The site on this target, a DOT1 domain-containing protein from an unclassified Sphingomonas, posed a problem of mixed chemistry. It combined nonpolar side chains, which give up water readily, with acidic side chains and exposed backbone, which need polar partners when covered. A binder had to meet both with one folded surface.

The target sequence: MVGKNLRLYLSGDAKDHAYVYNAQFDRDFDVDTLGVVEIDEMAVSDEAAIGAARYEPIQPEFFAHLVERLPAIEPSDFTFVDVGSGKGRALILAAVAGFRTVIGVEFDGGLHRAALTNIDRVRDQFPDVSFELRHQDARNFTPPEGSIILMVNNPFDQSVLIPLLERFEQVGSKQGQPCYLIYGHSLHVDQVMERRCWKILERSHFQTKRHPYAIFEMDVQ

The starting design, a 63-residue helical minibinder: MKKSEKEVKEILKEIVEEAELFSGKDYFLMMQIARENDLPELPKEYLKALQEKSREKRKEKRK

In silico complex, binder last:
């Protein structure tokens, strides 16, 4: 039952208070994660830019929706990895959701430095969370051992996505612990489905067709 | 109309008691309500309680 005071508060104004937190996130956490960074503005070589995607911050509501689609897991038992972590918004969102080991992978030096600053600004709010920010090409990233949730919320080209998945599969197949893939802005879902290691749990859209996603569980059969 | 700190605290406590989401949405709601009432730092006092309540609900679902 929704509490009386909360119900009265929500009914005192517009009928739908499904607020868009995208602009308010930075204000609430005193960080700077907004803005779009085009690929040609990134501090990377032309070769490293091949297959990359421009930076856009994830909507907090989309992040929450994606995490809600996972099976009922205990976040503190998992390492949450955001590949293409940009300015670190998803890392902070993961900490709010209860994850205690959080890794960000970002190849652009400017975005990586912004993420370091943002995480430093919020660290005191999350004293029990380990934040690891890696300035690294996703194609060369190997996830750690253990139970992993890998988030890819970028329309990475398959030249980035496939090597990343191969490394994740190698780690996950050897350990037999649960692993999940959260694929937001999922342009290449069919290529993931062609791989034998992944059981699709859900393929849908958040709010509009502009936010496709898919959720996969690693099938180590 | 702005609510007093006491009234906002009561609302935030109700959000904790009704928490069923591990996604963080309840915390975003706390922050919005606190901001609307000029108490932007108040939700920090409830984050651990919110996360623990959500953990309890997840344990029940897993059996």
């Amino acid at each position: 039952m929704v509490g009386k005071n909360l119900r009265l508060y929500l009914s005192g104004d517009a009928k739908d208070h499904a607020y868009v937190y995208n602009a308010q996130f930075d204000r609430d956490f005193d960080v700077d994660t907004l803005g779009v960074v085009e690929i040609d503005e990134m501090a990377v070589s032309d070769e490293a830019a091949i297959g990359a995607a421009r930076y856009e911050p994830i909507q907090p509501e989309f992040f929450a929706h994606l995490v809600e689609r996972l099976p009922a897991i205990e976040p503190s038992d998992f390492t949450f990895v955001d590949v293409g972590s940009g300015k670190g918004r998803a890392l902070i969102l993961a900490a709010v959701a209860g994850f205690r080991t959080v890794i960000g992978v970002e190849f652009d030096g400017g975005l990586h430095r912004a993420a370091l600053t943002n995480i430093d600004r919020v660290r005191d709010q999350f004293p029990d969370v380990s934040f690891e920010l890696r300035h690294q090409d996703a194609r060369n990233f190997t996830p750690p051992e253990g139970s992993i949730i890998l988030m890819v919320n970028n329309p990475f080209d398959q030249s980035v996505l496939i090597p990343l998945l191969e490394r994740f599969e190698q780690v996950g197949s050897k350990q037999g612990q649960p692993c999940y893939l959260i694929y937001g802005h999922s342009l290449h879902v069919d290529q993931v489905m062609e791989r034998r290691c992944w059981k699709i749990l859900e393929r849908s859209h958040f709010q509009t067709k502009r936010h496709p996603y898919a959720i996969f569980e690693m099938d180590v059969q | 109309m702005k609510k007093s700190e006491k009234e906002v605290k009561e609302i935030l406590k109700e959000i904790v008691e009704e928490a069923e989401l591990f996604s963080g949405k309840d915390y975003f709601l706390m922050m919005q309500i606190a901001r609307e009432n000029d108490l932007p730092e108040l939700p920090k006092e409830y984050l651990k309680a919110l996360q623990e309540k959500s953990r309890e609900k997840r344990k029940e679902k897993r059996k």

Every structure described here, and every gain, loss or tie, was a computational estimate and not a measurement. Mutations always refer to the binder, and each variant was built on and compared with the incumbent, the best design up to that point.

## Variant 1: Asn37 to Trp

With Asn37 to Trp engineered into the binder, the target was predicted to find it a much looser partner. Asn37, in helix 2, had hydrogen-bonded to the target's Tyr9, whereas the variant had no reliable binding pose. The bulky indole probably did not fit where a small amide had sat. The starting design remained the incumbent.

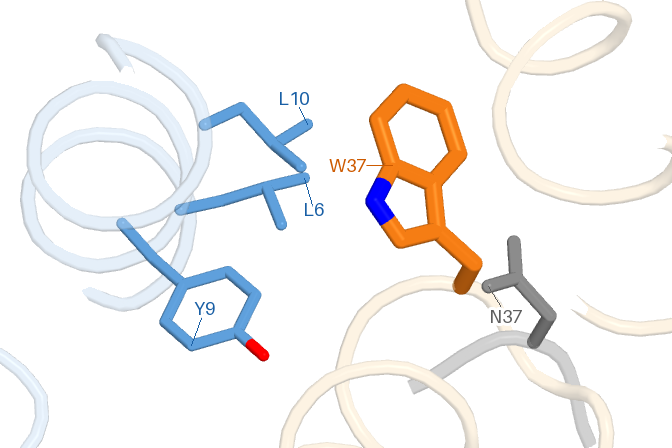
Asn37 to Trp beside the target's Leu6, Tyr9 and Leu10, with the old side chain in gray, the new one in orange and the target's residues in blue. Each close-up shows one of several predicted models, with close polar atoms joined by dashes; the discussion ignores those that don't recur across predictions.

## Variant 2: Glu10 to Asp, Glu18 to Met

Judged against the incumbent, Glu10 to Asp with Glu18 to Met conferred greatly diminished predicted binding. In helix 1, Glu10 had only grazed the target's Asn5, and Glu18 had rested against its Val2. Methionine might seem a natural neighbor for valine, but no dependable pose emerged. These modest contacts did not explain the loss, and the pair was dropped.

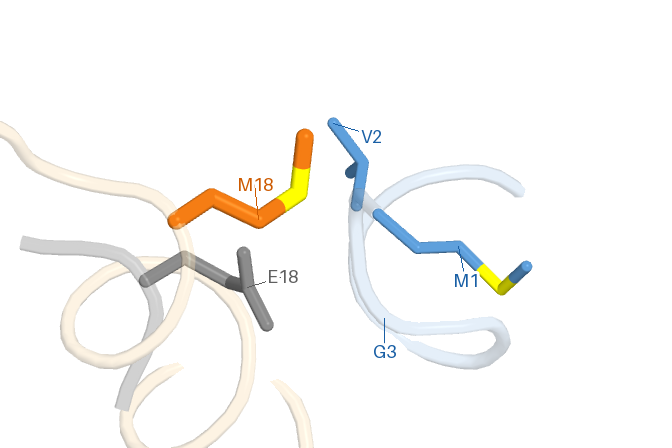
Glu18 to Met, laid onto the earlier pose, near the target's Met1, Val2 and Gly3.

## Variant 3: Glu36 to Leu, Lys44 to Asp

Glu36 to Leu with Lys44 to Asp appeared highly detrimental to predicted binding. Glu36 had hydrogen-bonded to the target's Tyr9, and Lys44, in helix 3, had lain against its Gln125. Leucine cannot accept a hydrogen bond, while aspartate shortened the other side chain and reversed its charge. Either could have left this discarded variant without a credible pose.

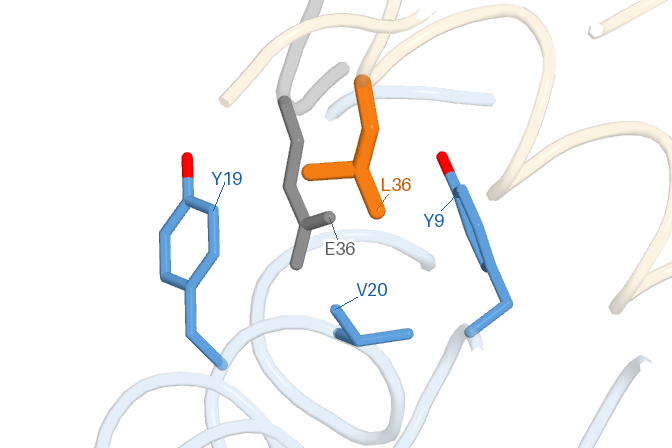
Glu36 to Leu near the target's Tyr9, Tyr19 and Val20.

## Variant 4: Met31 to Lys, Leu47 to Trp

Set Met31 to Lys with Leu47 to Trp against the incumbent, and the variant was expected to bind more weakly. Lys31 kept methionine's packing on the target's Asp28 and Phe29, adding hydrogen bonds to the Asp28 backbone and Gln125. Trp47 retained leucine's contact with the target's Phe126 and also reached Ala95 and Val96.

However, the binder's Gln51 and Arg58 lost hydrogen bonds to the target backbone at Ala95 and Ile73, respectively. The larger ring may have displaced helix 3, though its effect was not isolated. Neither mutation was kept.

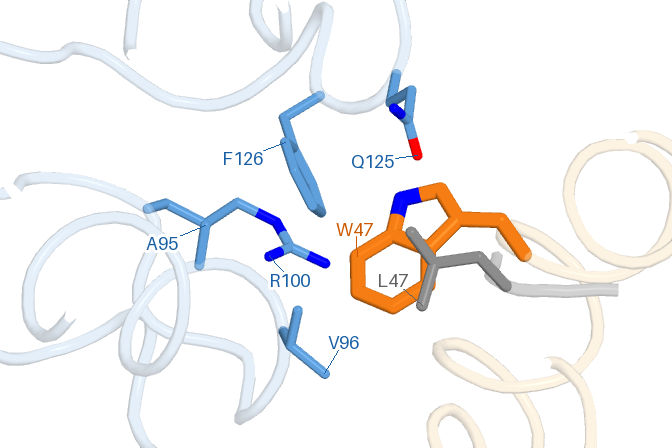
Leu47 to Trp among the target's Ala95, Val96, Arg100, Gln125 and Phe126.

## Variant 5: Met31 to Lys, Glu36 to Leu

In essence, Met31 to Lys with Glu36 to Leu pushed predicted binding sharply downward. No trustworthy pose remained in which to trace the former contacts with the target's Asp28, Phe29 and Tyr9, and the incumbent stood. Lys31 had allowed a pose in variant 4, whereas both Leu36 variants lacked one. Suspicion therefore fell on placing leucine beside the tyrosine hydroxyl, although that was never tested alone.

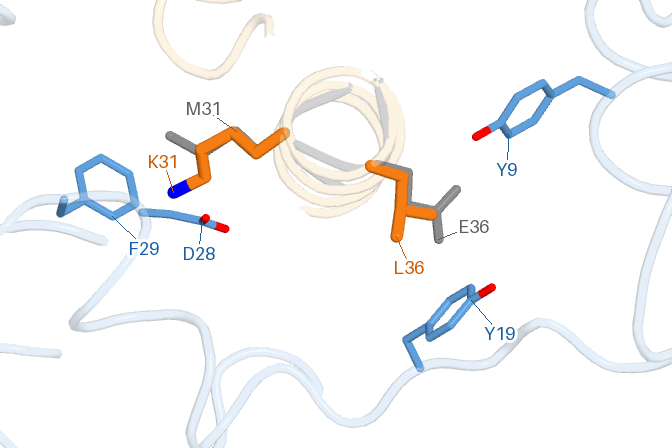
Met31 to Lys and Glu36 to Leu, laid onto the earlier pose, with the target's Tyr9, Tyr19, Asp28 and Phe29.

## Variant 6: Glu14 to Asp, Phe22 to Glu

Given Glu14 to Asp and Phe22 to Glu, the binder was modelled as a far looser partner. Glu14 had hydrogen-bonded to the target's Asn5 and to the backbone of Asn5 and Leu6. Phe22, in a loop, had brushed the target's Val67, Pro75 and Ala97. The variant found no convincing pose and was set aside. Aspartate may have fallen short of its partners, or Glu22 may have brought charge too near a nonpolar patch.

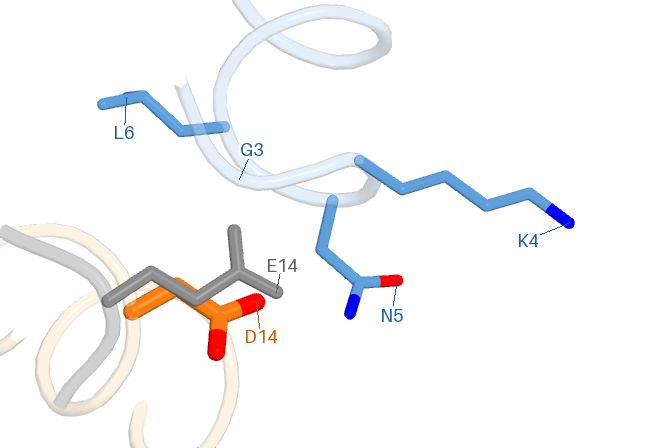
Glu14 to Asp, laid onto the earlier pose, beside the target's Gly3, Lys4, Asn5 and Leu6.

## Variant 7: Glu18 to Asn

Relative to the incumbent, Glu18 to Asn conferred improved predicted binding. Glutamate had packed against the target's Val2, while the shorter, neutral asparagine only skimmed Met1, Val2 and Gly3. Elsewhere, the binder's Phe22, Leu29 and Arg58 gained packing on the target's Glu68, Leu6 and Ala72, respectively, while its Ser23 let go of Ala64 and Glu68. The benefit seemed indirect, perhaps a resettling of the binder. This variant became the incumbent.

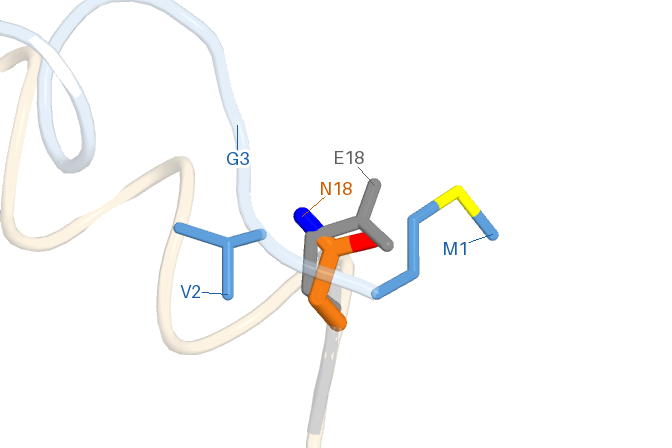
Glu18 to Asn near the target's Met1, Val2 and Gly3.

## Variant 8: Gln32 to Val, Leu47 to Met

Gln32 to Val with Leu47 to Met appeared strongly detrimental to computed binding. Gln32 had packed against the target's Tyr19, but valine only approached His17, Tyr21 and Gln24. Met47 preserved the contact with the target's Phe126, while the binder's Arg58 lost Ala72. Valine's short reach and poor helix propensity offered a plausible, unproven explanation. Both mutations were left behind.

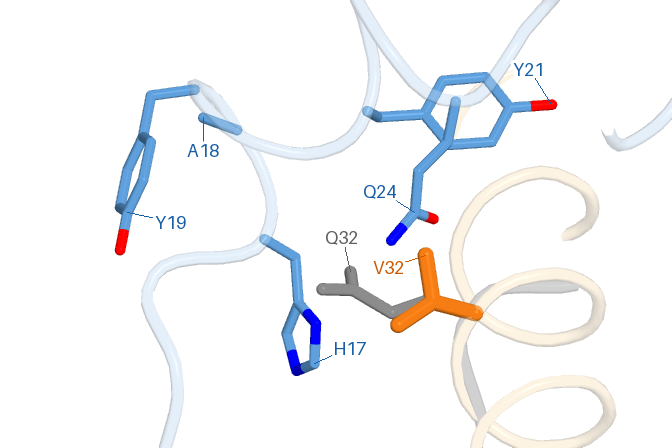
Gln32 to Val with the target's His17, Ala18, Tyr19, Tyr21 and Gln24.

## Variant 9: Glu20 to Gly, Gly24 to Ile

Between Glu20 to Gly with Gly24 to Ile and the incumbent, the variant was predicted to bind more tightly. Loop position 20 had no steady target contact before or after. Gly24, at the start of helix 2, had scarcely reached the target's Val96, whereas isoleucine nestled against Phe63, Ala64, Val67 and Ala97.

Covering that hydrophobic patch was the likeliest source of the gain, but a more flexible loop could also have contributed. Both mutations joined Asn18 in the new incumbent.

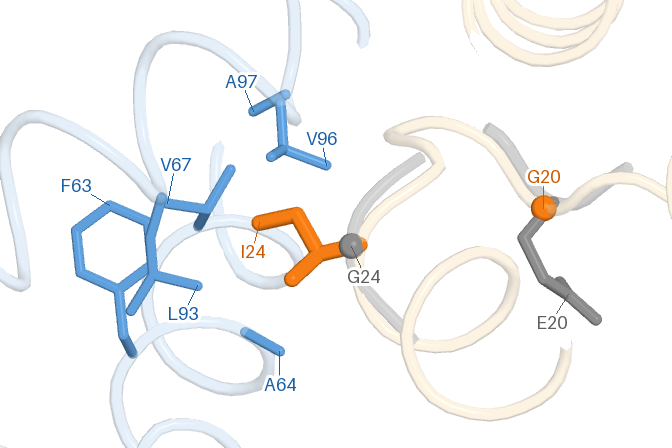
Gly24 to Ile and Glu20 to Gly, with the target's Phe63, Ala64, Val67, Leu93, Val96 and Ala97.

## Variant 10: Leu29 to Val

Leu29 to Val moved predicted binding essentially nowhere, and was not adopted. This helix 2 position exchanged packing on the target's Leu6 for glancing contacts with Ala14, Lys15 and Ala18. The binder's Asn37 also lost its hydrogen bond to the target's Tyr9, suggesting that tryptophan's bulk had mattered more than that bond in variant 1.

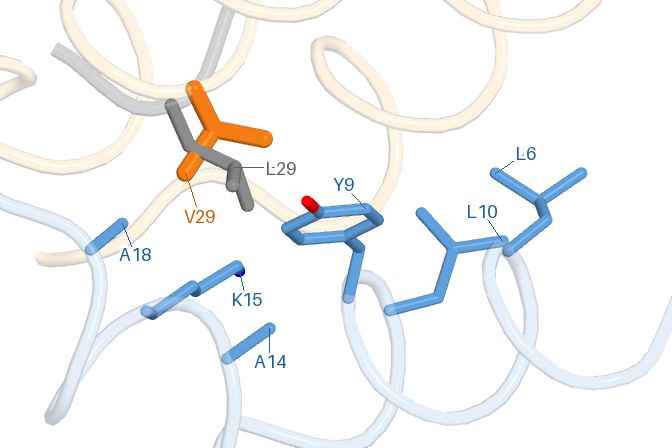
Leu29 to Val with the target's Leu6, Tyr9, Leu10, Ala14, Lys15 and Ala18.

## Variant 11: Phe28 to Ser, Arg35 to Asn

With Phe28 to Ser and Arg35 to Asn installed, the target was expected to hold the binder far more loosely. Phe28 had packed against the target's Tyr21, Pro60 and Leu93, while Arg35 had lain on its Gln24 and formed a salt bridge with its Asp28. Removing both ring and charge left no reliable pose, and their shares could not be separated. The incumbent stayed.

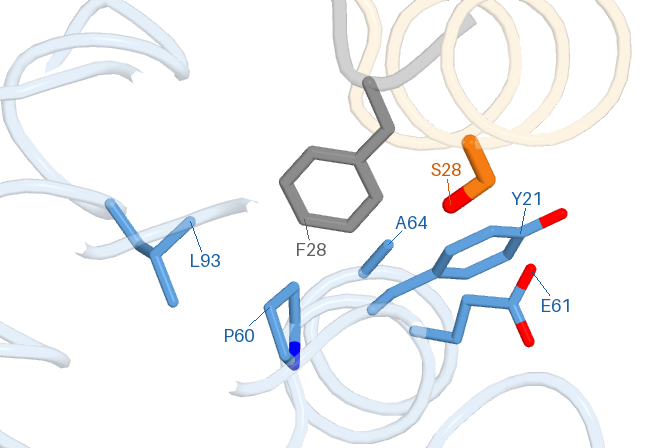
Phe28 to Ser with the target's Tyr21, Pro60, Glu61, Ala64 and Leu93.

## Variant 12: Glu14 to Asn, Ile24 to Leu

Judged against the incumbent, Glu14 to Asn with Ile24 to Leu conferred no appreciable change in predicted binding. Asn14 gave up all of glutamate's steady contacts, and the binder's Lys3 and Ile11 lost packing on the target's Tyr9. Leu24 kept isoleucine's partners and added the target's Leu93 and Val96. Either the effects offset each other or Glu14 mattered less than its hydrogen bonds implied. The pair was not carried forward.

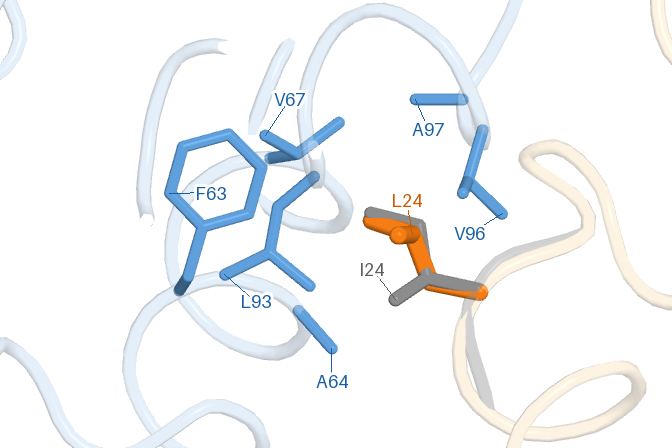
Ile24 to Leu among the target's Phe63, Ala64, Val67, Leu93, Val96 and Ala97.

## Variant 13: Asn18 to Met, Ile33 to Val

Asn18 to Met with Ile33 to Val appeared very detrimental to modelled binding. Met18 lost asparagine's faint contact with the target's Val2 and Gly3, while Val33, like isoleucine, packed on its Tyr9. The pose shifted, and the binder's Glu14 lost its hydrogen bonds to the target's Asn5. Both Met18 variants had now fared badly, although each carried another mutation. The incumbent was retained.

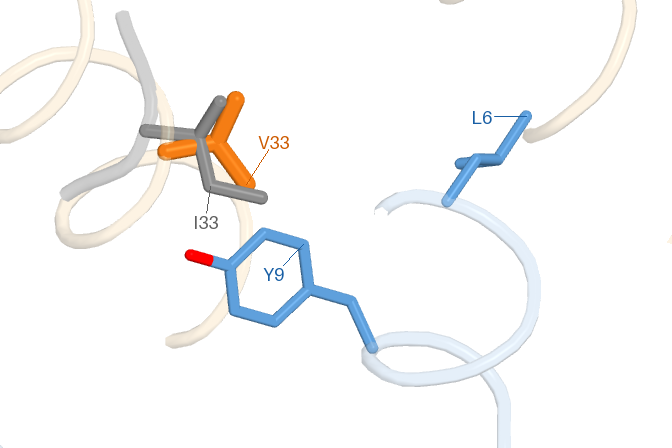
Ile33 to Val beside the target's Leu6 and Tyr9.

## Variant 14: Asn18 to Ser, Lys25 to Arg

Set Asn18 to Ser with Lys25 to Arg against the incumbent, and the two designs were predicted to bind about equally. Ser18 remained at the fringe, near the target's Val2 and Gly3. Arg25 kept lysine's salt bridge to the target's Glu68 and added one to Glu61, but the binder's Lys3 and Ile11 lost packing. Exposed salt bridges compete with water and may have added little. Neither mutation was kept.

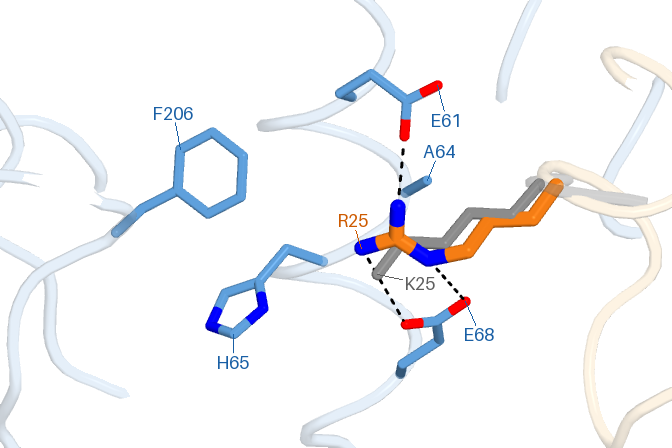
Lys25 to Arg with the target's Glu61, Ala64, His65, Glu68 and Phe206.

## Variant 15: Ile24 to Val

Ile24 to Val left predicted binding roughly where it was. Valine held the target's Ala64 and Ala97 but no longer packed on Phe63 or Val67, and the binder's Phe28 lost the target's Tyr21. Partial coverage of the patch apparently sufficed. Ile24 stayed.

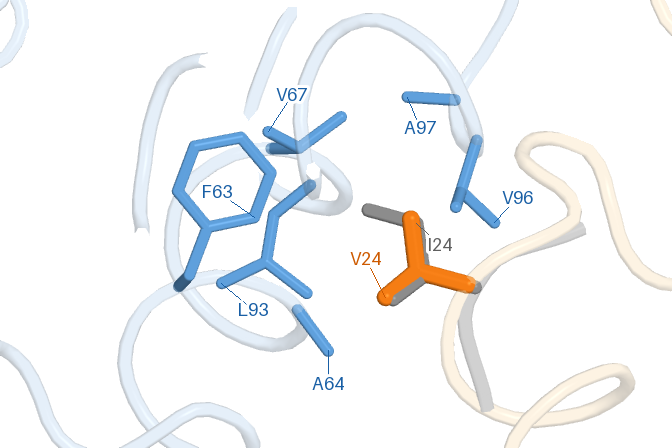
Ile24 to Val among the target's Phe63, Ala64, Val67, Leu93, Val96 and Ala97.

## What the target asked of a binder

The best design was variant 9, carrying Glu18 to Asn, Glu20 to Gly and Gly24 to Ile. It was predicted to bind far better than the start, through a confidently modelled interface.

Its sequence: MKKSEKEVKEILKEIVENAGLFSIKDYFLMMQIARENDLPELPKEYLKALQEKSREKRKEKRK

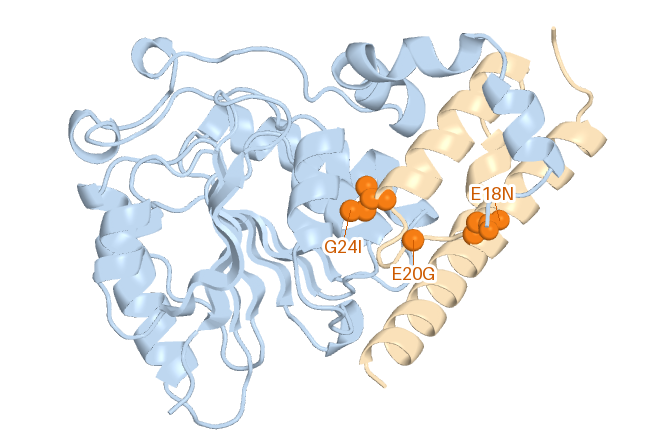
The whole final complex, with the target in pale blue, the binder in pale orange and the side chains that differ from the start as orange spheres.

The predictions favored a nonpolar center on helix 2. Binder position 24 suited an aliphatic side chain against the target patch around Ala64 and Ala97, with isoleucine and valine comparable, and leucine tolerated in a paired change. Beside it, the binder's Phe28 covered the target's Tyr21, Pro60 and Leu93, while its Tyr27 and Met31 met the target's Phe29.

Polar groups surrounded this center. The binder's Glu36 and Asn37 met the target's Tyr9, and its Lys25 and Arg35 paired with the target's Glu68 and Asp28. On helix 3, Gln51 engaged the target backbone, and Arg55 and Arg58 faced the target's Glu74. Binder position 18 did best with a small, neutral, polar residue.

The predictions argued against tryptophan at binder position 37. Less directly, since these came in pairs, they disfavored methionine at 18, leucine at 36, glutamate at 22, valine at 32, replacing Leu47, and removing Phe28 together with Arg35. Extra contacts at a mutated position were no guarantee of tighter predicted binding when the rest of the interface gave ground.